# Tuning a minibinder against SarZ

The target is the HTH-type transcriptional regulator SarZ, from Eubacteriales.

Target sequence: MEDKELALLLLENFNIFDNTIKNVTGSGMKKIQKFTTKQFFTLEQMKKYDKIELKNLSKDLYVSTSSLCILLNKLVDCEYVFREEDPKDRRNTFYGLTEMGREVLAEEEDRIASVLVKNMNGFDEKFKKNLEKSLMVLIKAAEKLS

Starting binder sequence: DDEMVKKALRRLLRRLRSAGASDRELTEHVGTLFTARYILFADGGSPPAKRAKAERLFREALEEVS

Predicted starting complex, target first:
Amino acid sequence: MEDKELALLLLENFNIFDNTIKNVTGSGMKKIQKFTTKQFFTLEQMKKYDKIELKNLSKDLYVSTSSLCILLNKLVDCEYVFREEDPKDRRNTFYGLTEMGREVLAEEEDRIASVLVKNMNGFDEKFKKNLEKSLMVLIKAAEKLS
Amino acid sequence: DDEMVKKALRRLLRRLRSAGASDRELTEHVGTLFTARYILFADGGSPPAKRAKAERLFREALEEVS
Repeated sequence: MEDKELALLLLENFNIFDNTIKNVTGSGMKKIQKFTTKQFFTLEQMKKYDKIELKNLSKDLYVSTSSLCILLNKLVDCEYVFREEDPKDRRNTFYGLTEMGREVLAEEEDRIASVLVKNMNGFDEKFKKNLEKSLMVLIKAAEKLS
Repeated sequence: DDEMVKKALRRLLRRLRSAGASDRELTEHVGTLFTARYILFADGGSPPAKRAKAERLFREALEEVS
């Protein structure tokens, strides 16, 4: 198998791996999260933009626009996300992080990172190098899929 | 608990092997990613104990899908 084909298979099966293993092994994370996993990664993706069209964000997240719209409207109700109609085409809707949303996301990032860093005590330098290599394989696969 | 984890691993490993992944690729990349995930997110145990357990579970699952 070519390295490209292998990387694509790892990426695809990493999503299955993550969901399967997370459901069995990841229960310790529940006590430290304010957001659902879907909410957290949606906000993380939105950080990359001042605002983004619903259609483009759904492509970035690999979810349907209808599912994403429901999630985003809940975040608008919490005042973490704003919704804005395109003044040139009112059928286009843009979403972005509010200042409050950016602050709350940063607090959640710090809380999660603190827990993870403590658990990284099991990572010696050789293991970290191997992990970086394996992560780079996944990242290159994801770039080629986009 | 451990058996559920191994069952999930066997399912993943069979799919990747059917798609043409070699044993070297499974060990080098999939084993490392699983071990990191397990250390970071599994309940109970110190990080070194979780590493040793993750490496054992992965090795056993890989042997069982041969």

Nothing was measured here: every structure and every effect on binding is a computed prediction.

## Across the binder's helices

The first mutant changed the binder's arginine 15 to serine, threonine 32 to serine and phenylalanine 41 to leucine. Arg15 had grazed the target's Asn13 and Ile16, Thr32 had rested on its Phe127, Asn130 and Leu131, and Phe41 on its Met29 and Leu116. On this prediction, the mutations would make binding weaker, so the starting design remained the reference. The mutant could not be placed reliably on the target. Each side chain shrank, which may have cost packing, but none could be blamed individually.

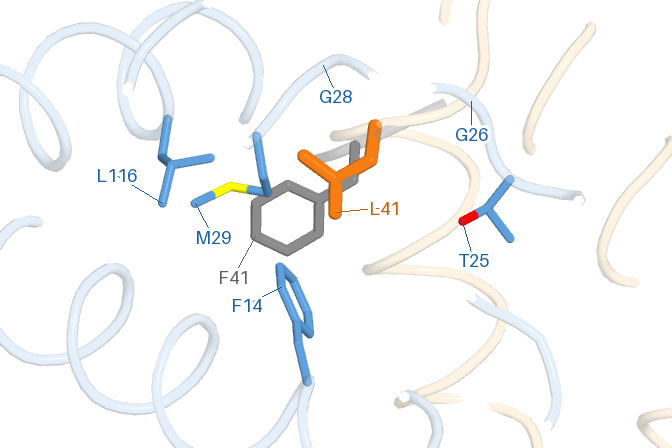
Phenylalanine 41 to leucine near the target's Phe14, Met29 and Leu116, with the old side chain gray, the new one orange and target residues blue. The close-ups each come from a single predicted structure, whose polar contacts are dashed; the discussion ignores those that don't recur across predictions.

Next came alanine 8 to histidine, leucine 16 to tryptophan and proline 47 to isoleucine, at positions touching the target's Thr20, Asn13 and Gly122, respectively. This mutant was predicted to bind less strongly than the reference. Its position on the target was also uncertain. All the replacements were bulkier, so crowding was a possible cause.

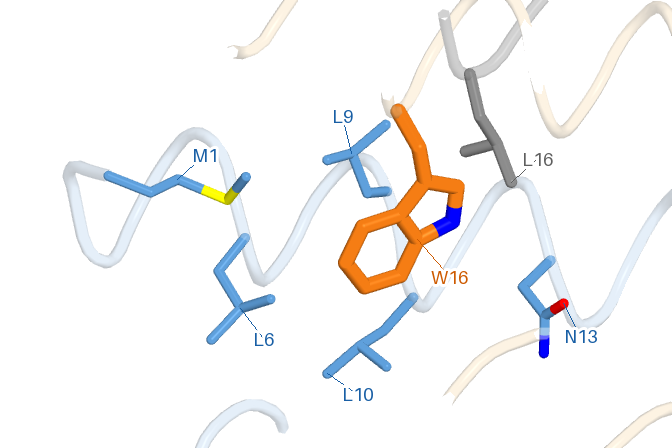
Leucine 16 to tryptophan beside the target's Leu9, Leu10 and Asn13.

## The middle of the second helix

The binder's leucine 33, which lay against the target's Ser134, Leu135 and Leu138, was changed to valine. Once this mutation was made, the modelled binder gripped more tightly, and it became the reference. Val33 kept the same partners, while the binder's Ala8, Ala19 and Leu26 gained contacts with the target's Ile21, Leu145 and Leu138, respectively. A shorter but still hydrophobic side chain may have let the helices settle closer to the target.

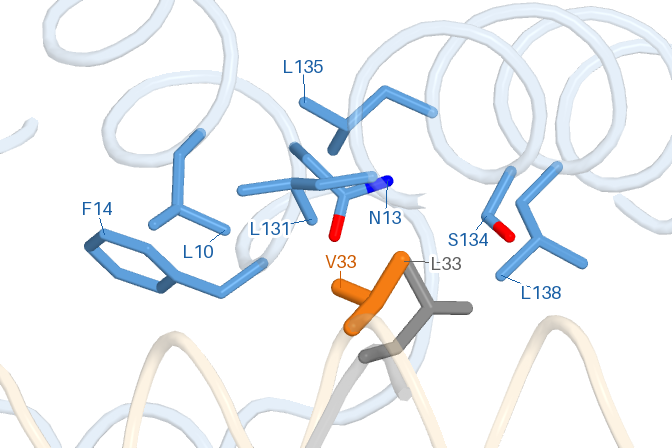
Leucine 33 to valine among the target's Leu131, Ser134, Leu135 and Leu138.

The following mutant combined arginine 11 to phenylalanine, arginine 15 to valine and arginine 37 to glutamine. Arg11 and Arg15 had only skimmed the target, whereas Arg37 leaned on its Leu10 and Phe14 and hydrogen-bonded to its Thr25. Introducing these mutations lowered predicted binding. Val15 met the target's Leu145, but Phe11 found no lasting partner, and Gln37 made only faint contacts. Lost packing and hydrogen bonding at position 37 plausibly contributed.

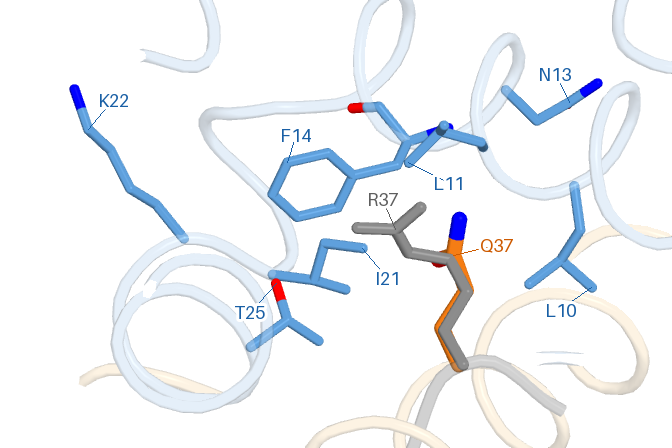
Arginine 37 to glutamine near the target's Leu10, Phe14 and Thr25.

Arginine 24 to glutamate and valine 30 to isoleucine were then paired with a reversal, valine 33 to leucine. Arg24 had stayed clear of the target, while both valines touched its Leu138. The computed effect on binding was negative. The binder's Glu28 gained a salt bridge to the target's Lys133, but Ile30 lost contact, as did the Ala19 and Leu26 pairings that had arrived with Val33. That fitted a preference for valine at 33, though the other mutations may have mattered too.

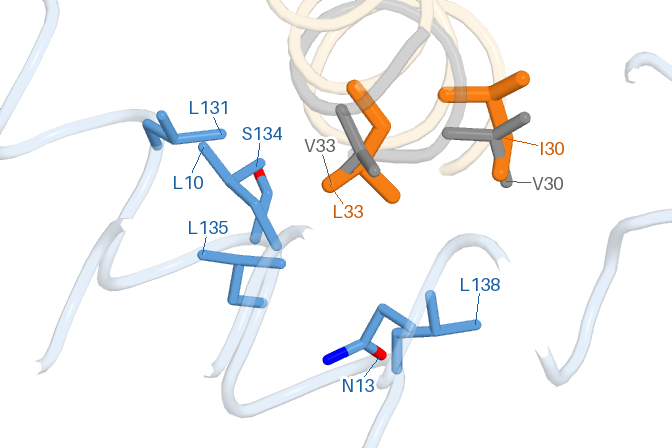
Valine 33 to leucine and valine 30 to isoleucine near the target's Ser134, Leu135 and Leu138.

The binder's leucine 40, nestled among the target's Leu10, Leu116, Asn119, Met120 and Phe123, was changed to histidine. Carrying this mutation, the binder was predicted to bind far worse than the reference. No dependable arrangement of the complex emerged. The pocket was largely hydrophobic, and burying histidine's polar ring there without suitable hydrogen-bond partners was probably costly.

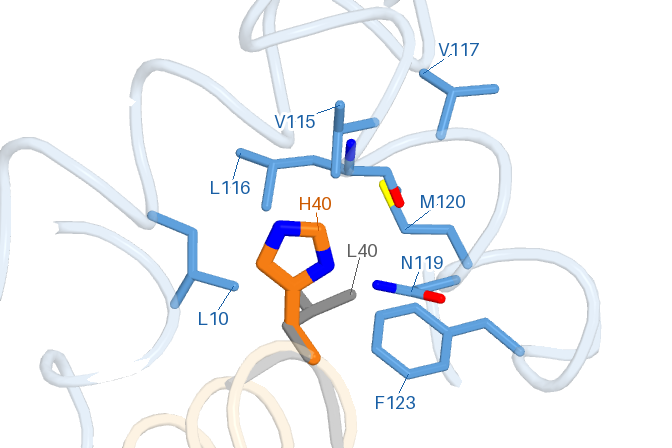
Leucine 40 to histidine, overlaid on the reference pose, among the target's Leu116, Asn119, Met120 and Phe123.

Arginine 37, still against the target's Leu10 and Phe14 and bonded to its Thr25, was now changed to tyrosine. On this prediction, binding would be stronger, and the mutant became the reference. Tyr37 contacted the target's Leu10, Phe14, Phe17 and Ile21 and hydrogen-bonded to the backbone of Leu10. Tyrosine likely suited the site by offering both a ring for the hydrophobic side chains and a hydroxyl for the backbone.

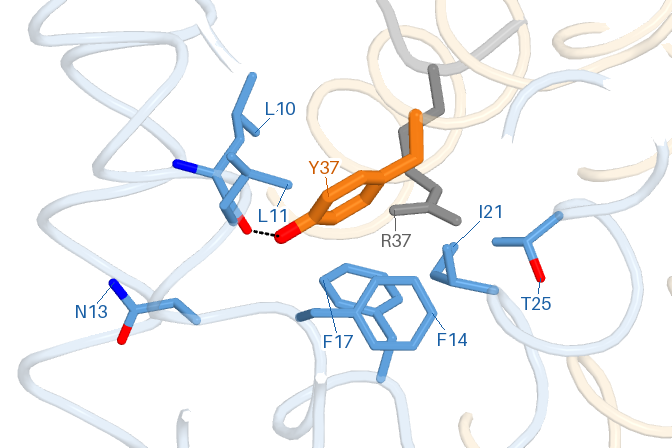
Arginine 37 to tyrosine among the target's Leu10, Phe14, Phe17 and Ile21.

## The ends of the second helix and beyond

Another mutant took leucine 26 to phenylalanine, leucine 40 to valine and proline 47 to leucine. Leu26 had brushed the target's Val137 and Leu138, Leu40 sat against its Asn119, Met120 and Phe123, and Pro47 against its Gly122. In the model, this mutant bound less strongly than the reference. Phe26 and Leu47 extended their contacts, but Val40 lost the target's Met120 while meeting its Leu10 and Leu116. The binder's His29 and Val30 also let go of the target's Leu138. Valine may have filled the pocket less well, though no mutant tested it alone.

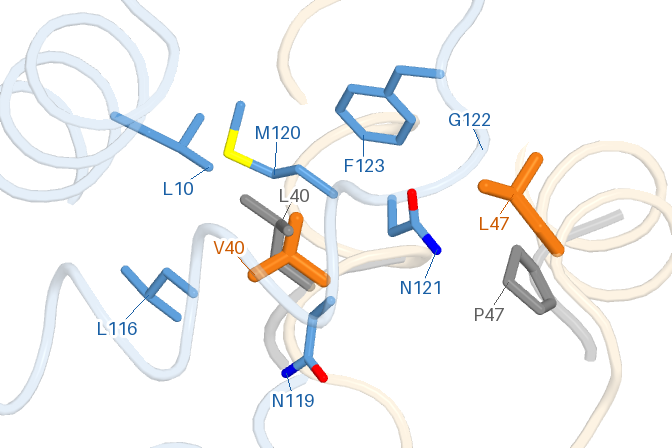
Leucine 40 to valine and proline 47 to leucine near the target's Leu116, Met120, Gly122 and Phe123.

Then came alanine 21 to leucine, tyrosine 38 to methionine and alanine 42 to methionine. Ala21, in a loop, had no consistent partner; Tyr38 rested on the target's Val24, which Ala42 only grazed. With these mutations made, the binder was expected to grip more tightly, and all were carried into the new reference. Both methionines lay against Val24, Leu21 lightly met the target's Val137, Leu138 and Ala141, and the binder's Phe41 gained the target's Phe14. Broader hydrophobic coverage probably helped, but the credit belonged to the set.

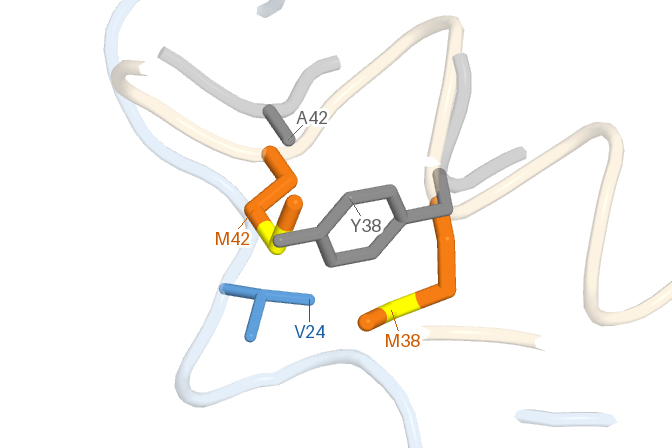
Tyrosine 38 to methionine and alanine 42 to methionine around the target's Val24.

The binder's isoleucine 39, which touched the target's Phe123, was changed to leucine. Introducing it lowered predicted binding. Leu39 kept Phe123 and added the target's Phe127, but the binder's Phe41 lost the target's Phe14. The different branching may have nudged the helix, although the contacts gave no firm explanation.

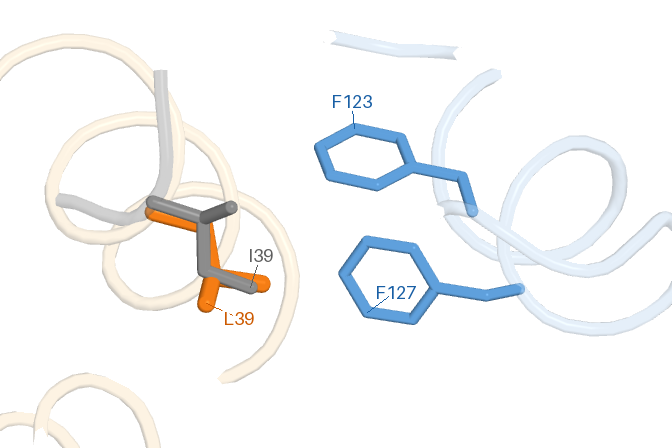
Isoleucine 39 to leucine beside the target's Phe123 and Phe127.

In the binder's third helix, lysine 53 had no regular contact with the target and was changed to arginine. The computed effect on binding was neutral, so the reference stood. Arg53 just brushed the target's Val24. Exchanging one long, positive side chain for another at the periphery presumably altered little.

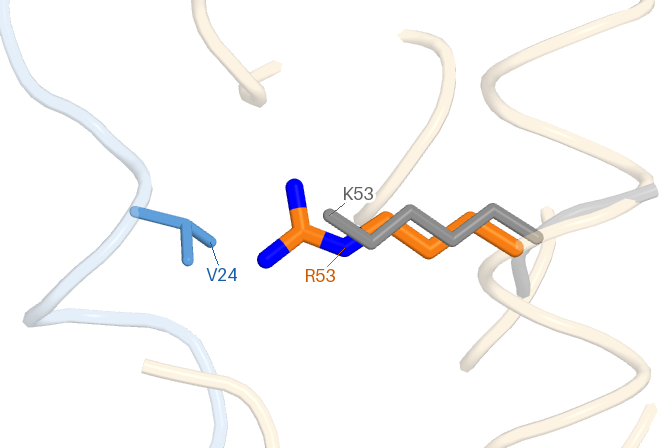
Lysine 53 to arginine near the target's Val24.

The binder's aspartate 23, also out of contact, was changed to serine. Carrying it, the binder was predicted to bind like the reference, which was retained. Ser23 did not reach the target either, suggesting that the charge here was dispensable.

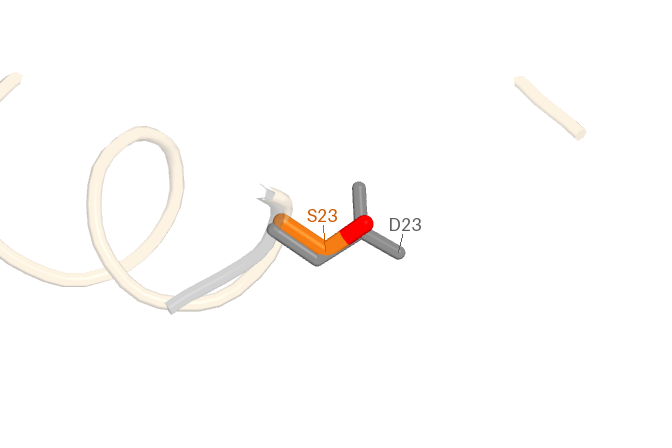
Aspartate 23 to serine, with no target residue close enough to draw.

## Along the face of the second helix

The binder's phenylalanine 34, lying against the target's Phe17, was changed to threonine. On this prediction, binding would be no different. Thr34 only skimmed Phe17, while hydrogen bonds appeared from the binder's Arg11 to the target's Thr20 and between the backbones of the binder's Phe41 and the target's Gly28. Either these compensated or the ring had contributed little.

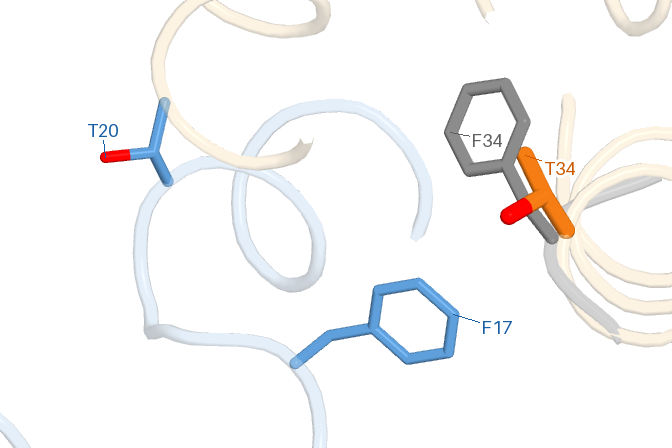
Phenylalanine 34 to threonine beside the target's Phe17 and Thr20.

With the reference unchanged, phenylalanine 34 was next changed to histidine. This mutant was predicted to bind about as strongly as the reference, and it was not kept either. His34 preserved the Phe17 contact without those extra hydrogen bonds, so the position seemed simply tolerant. Both mutants also separated the binder's Met38 from the target's Val24 at no evident cost.

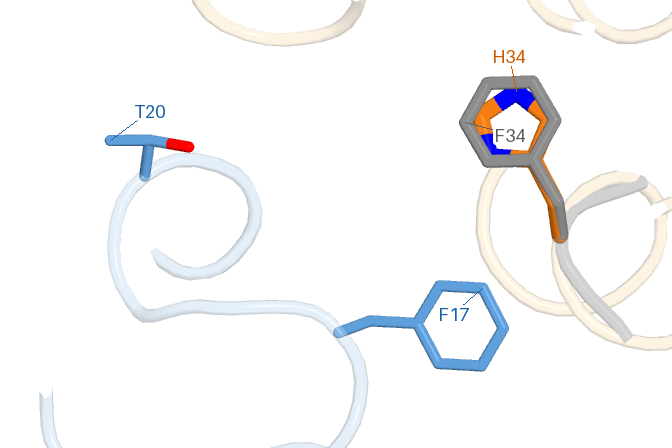
Phenylalanine 34 to histidine beside the target's Phe17 and Thr20.

The binder's histidine 29, which touched the target's Lys133, Ser134 and Val137 and hydrogen-bonded to Ser134, was changed to serine. Once this was done, the modelled grip was about as tight as before, and the reference stayed. Ser29 met the target's Ser134, Val137 and Leu138 without that hydrogen bond. The bond was probably accessible to water, where such interactions often add little.

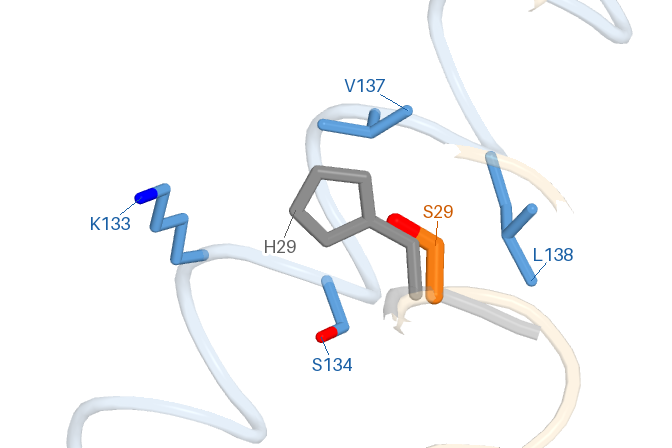
Histidine 29 to serine near the target's Lys133, Ser134, Val137 and Leu138.

Valine 30 to alanine and threonine 35 to isoleucine then accompanied a repeat of isoleucine 39 to leucine. Val30 had touched the target's Leu138 and Ile39 its Phe123, while Thr35 had no stable partner. Introducing the set left predicted binding intact, with no change of reference. Leu39 kept Phe123, Ala30 grazed Leu138, and Ile35 grazed the target's Phe127. Since Leu39 alone had been unfavorable, its companions may have offset it, perhaps through new contacts from the binder's Leu16 and Ala19 to the target's Leu138 and Ala141.

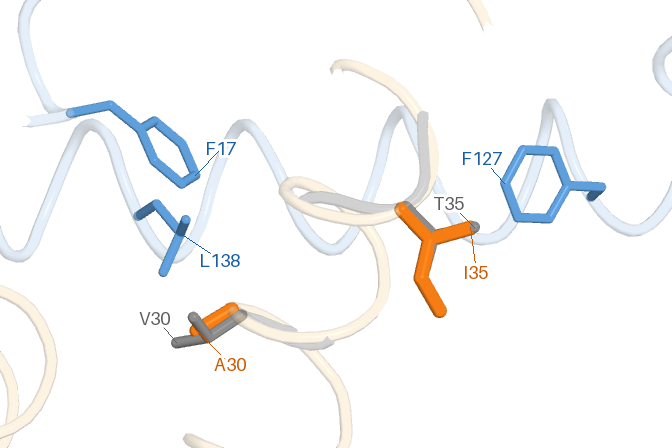
Valine 30 to alanine and threonine 35 to isoleucine near the target's Phe17, Phe127 and Leu138.

The binder's tyrosine 37 was returned to arginine. It had been lying against the target's Leu10, Phe14 and Phe17 and hydrogen-bonding to the backbones of Leu10 and Phe14. The predicted effect on binding was negative. Arg37 still reached both phenylalanines but lost Leu10 and the hydrogen bonds, supporting the idea that this site rewarded tyrosine's ring and hydroxyl together.

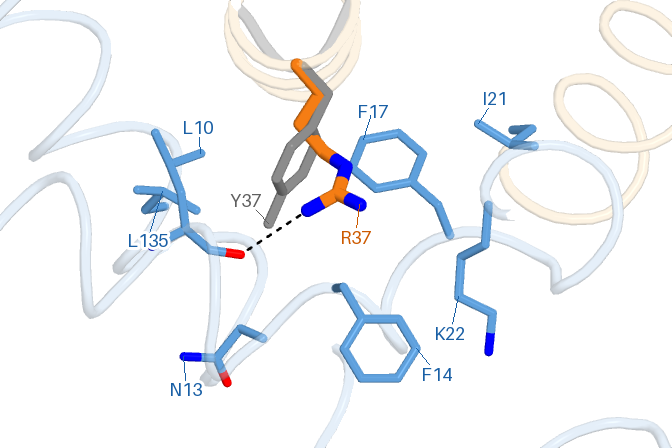
Tyrosine 37 to arginine among the target's Leu10, Phe14 and Phe17.

A further mutant combined histidine 29 to alanine, tyrosine 37 to glutamine and methionine 42 to alanine, at positions engaging the target's Ser134, Phe14 and Val24, among others. Carrying these, the binder was computed to bind worse than the reference. Ala29 lost its hydrogen bond and Ala42 hardly reached Val24. Gln37 bonded to the backbone of Phe14 and touched the target's Ile21, but gave up the aromatic packing. With position 29 having tolerated serine, the missing tyrosine was a likely contributor, possibly along with the methionine.

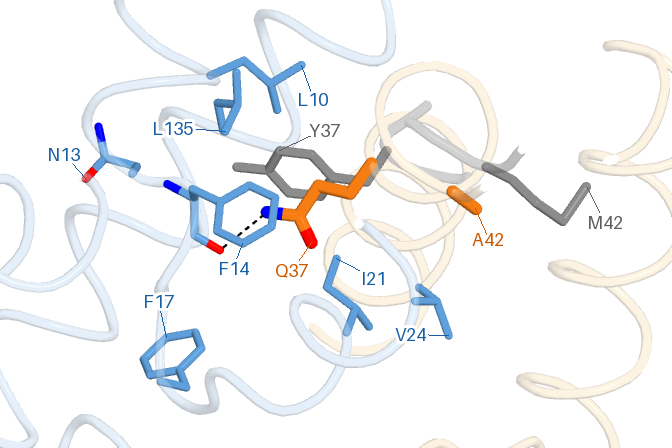
Tyrosine 37 to glutamine and methionine 42 to alanine near the target's Phe14, Phe17, Ile21 and Val24.

The binder's valine 33, enclosed by the target's Phe17, Leu131, Ser134, Leu135 and Leu138, was changed to glutamate. On this prediction, binding would be far weaker. Glu33 retained most of those neighbors, but they were hydrophobic and offered nothing to balance its charge. Stripping water from a carboxylate in such surroundings probably carried a heavy penalty.

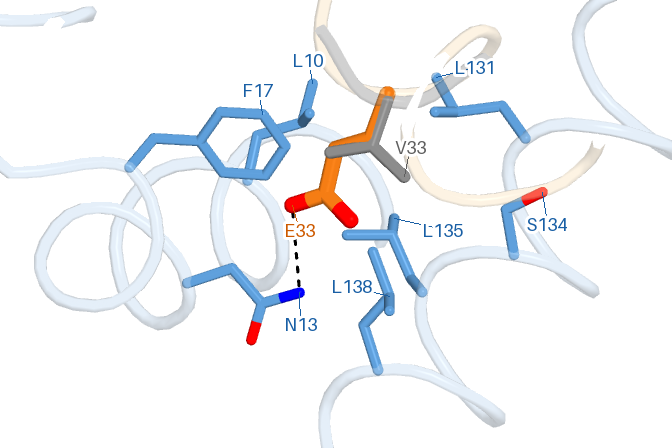
Valine 33 to glutamate among the target's Phe17, Leu131, Leu135 and Leu138.

## The interface as a whole

The best design overall carried alanine 21 to leucine, leucine 33 to valine, arginine 37 to tyrosine, tyrosine 38 to methionine and alanine 42 to methionine. It was predicted to bind far better than the starting design, with a confidently modelled interface.

Final binder sequence: DDEMVKKALRRLLRRLRSAGLSDRELTEHVGTVFTAYMILFMDGGSPPAKRAKAERLFREALEEVS

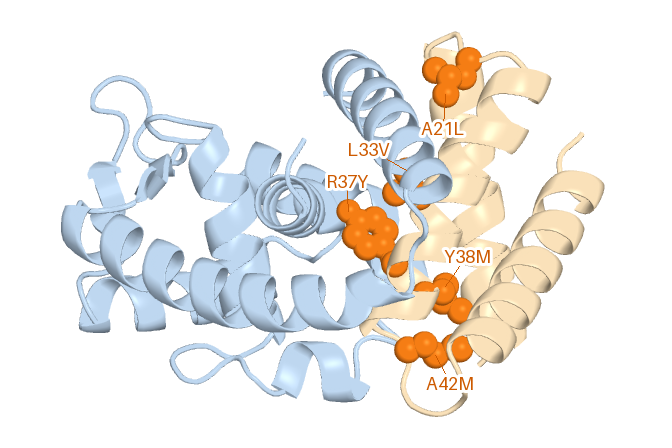
The final complex, with the target pale blue, the binder pale orange and side chains that differ from the start as orange spheres.

The predictions favored a mostly hydrophobic face on the binder's second helix, anchored at positions 33, 37 and 40. They favored compact valine at 33, against the target's Phe17, Leu131, Leu135 and Leu138. At 37 they favored tyrosine, which joined packing on the target's Leu10, Phe14 and Phe17 with hydrogen bonds to its backbone. At 40 they favored keeping leucine beside the target's Met120 and Phe123.

Around these anchors, Ile39 was preferred to leucine as a lone change, and Leu21, Met38 and Met42 helped as a group. The binder's Phe41 made broad contact but was never tested alone. Positions 23, 29, 34 and 53 tolerated the single substitutions tried.

The predictions argued most strongly against putting charged or polar groups into the hydrophobic pockets, as with glutamate at 33 or histidine at 40, and also against giving up the tyrosine at 37.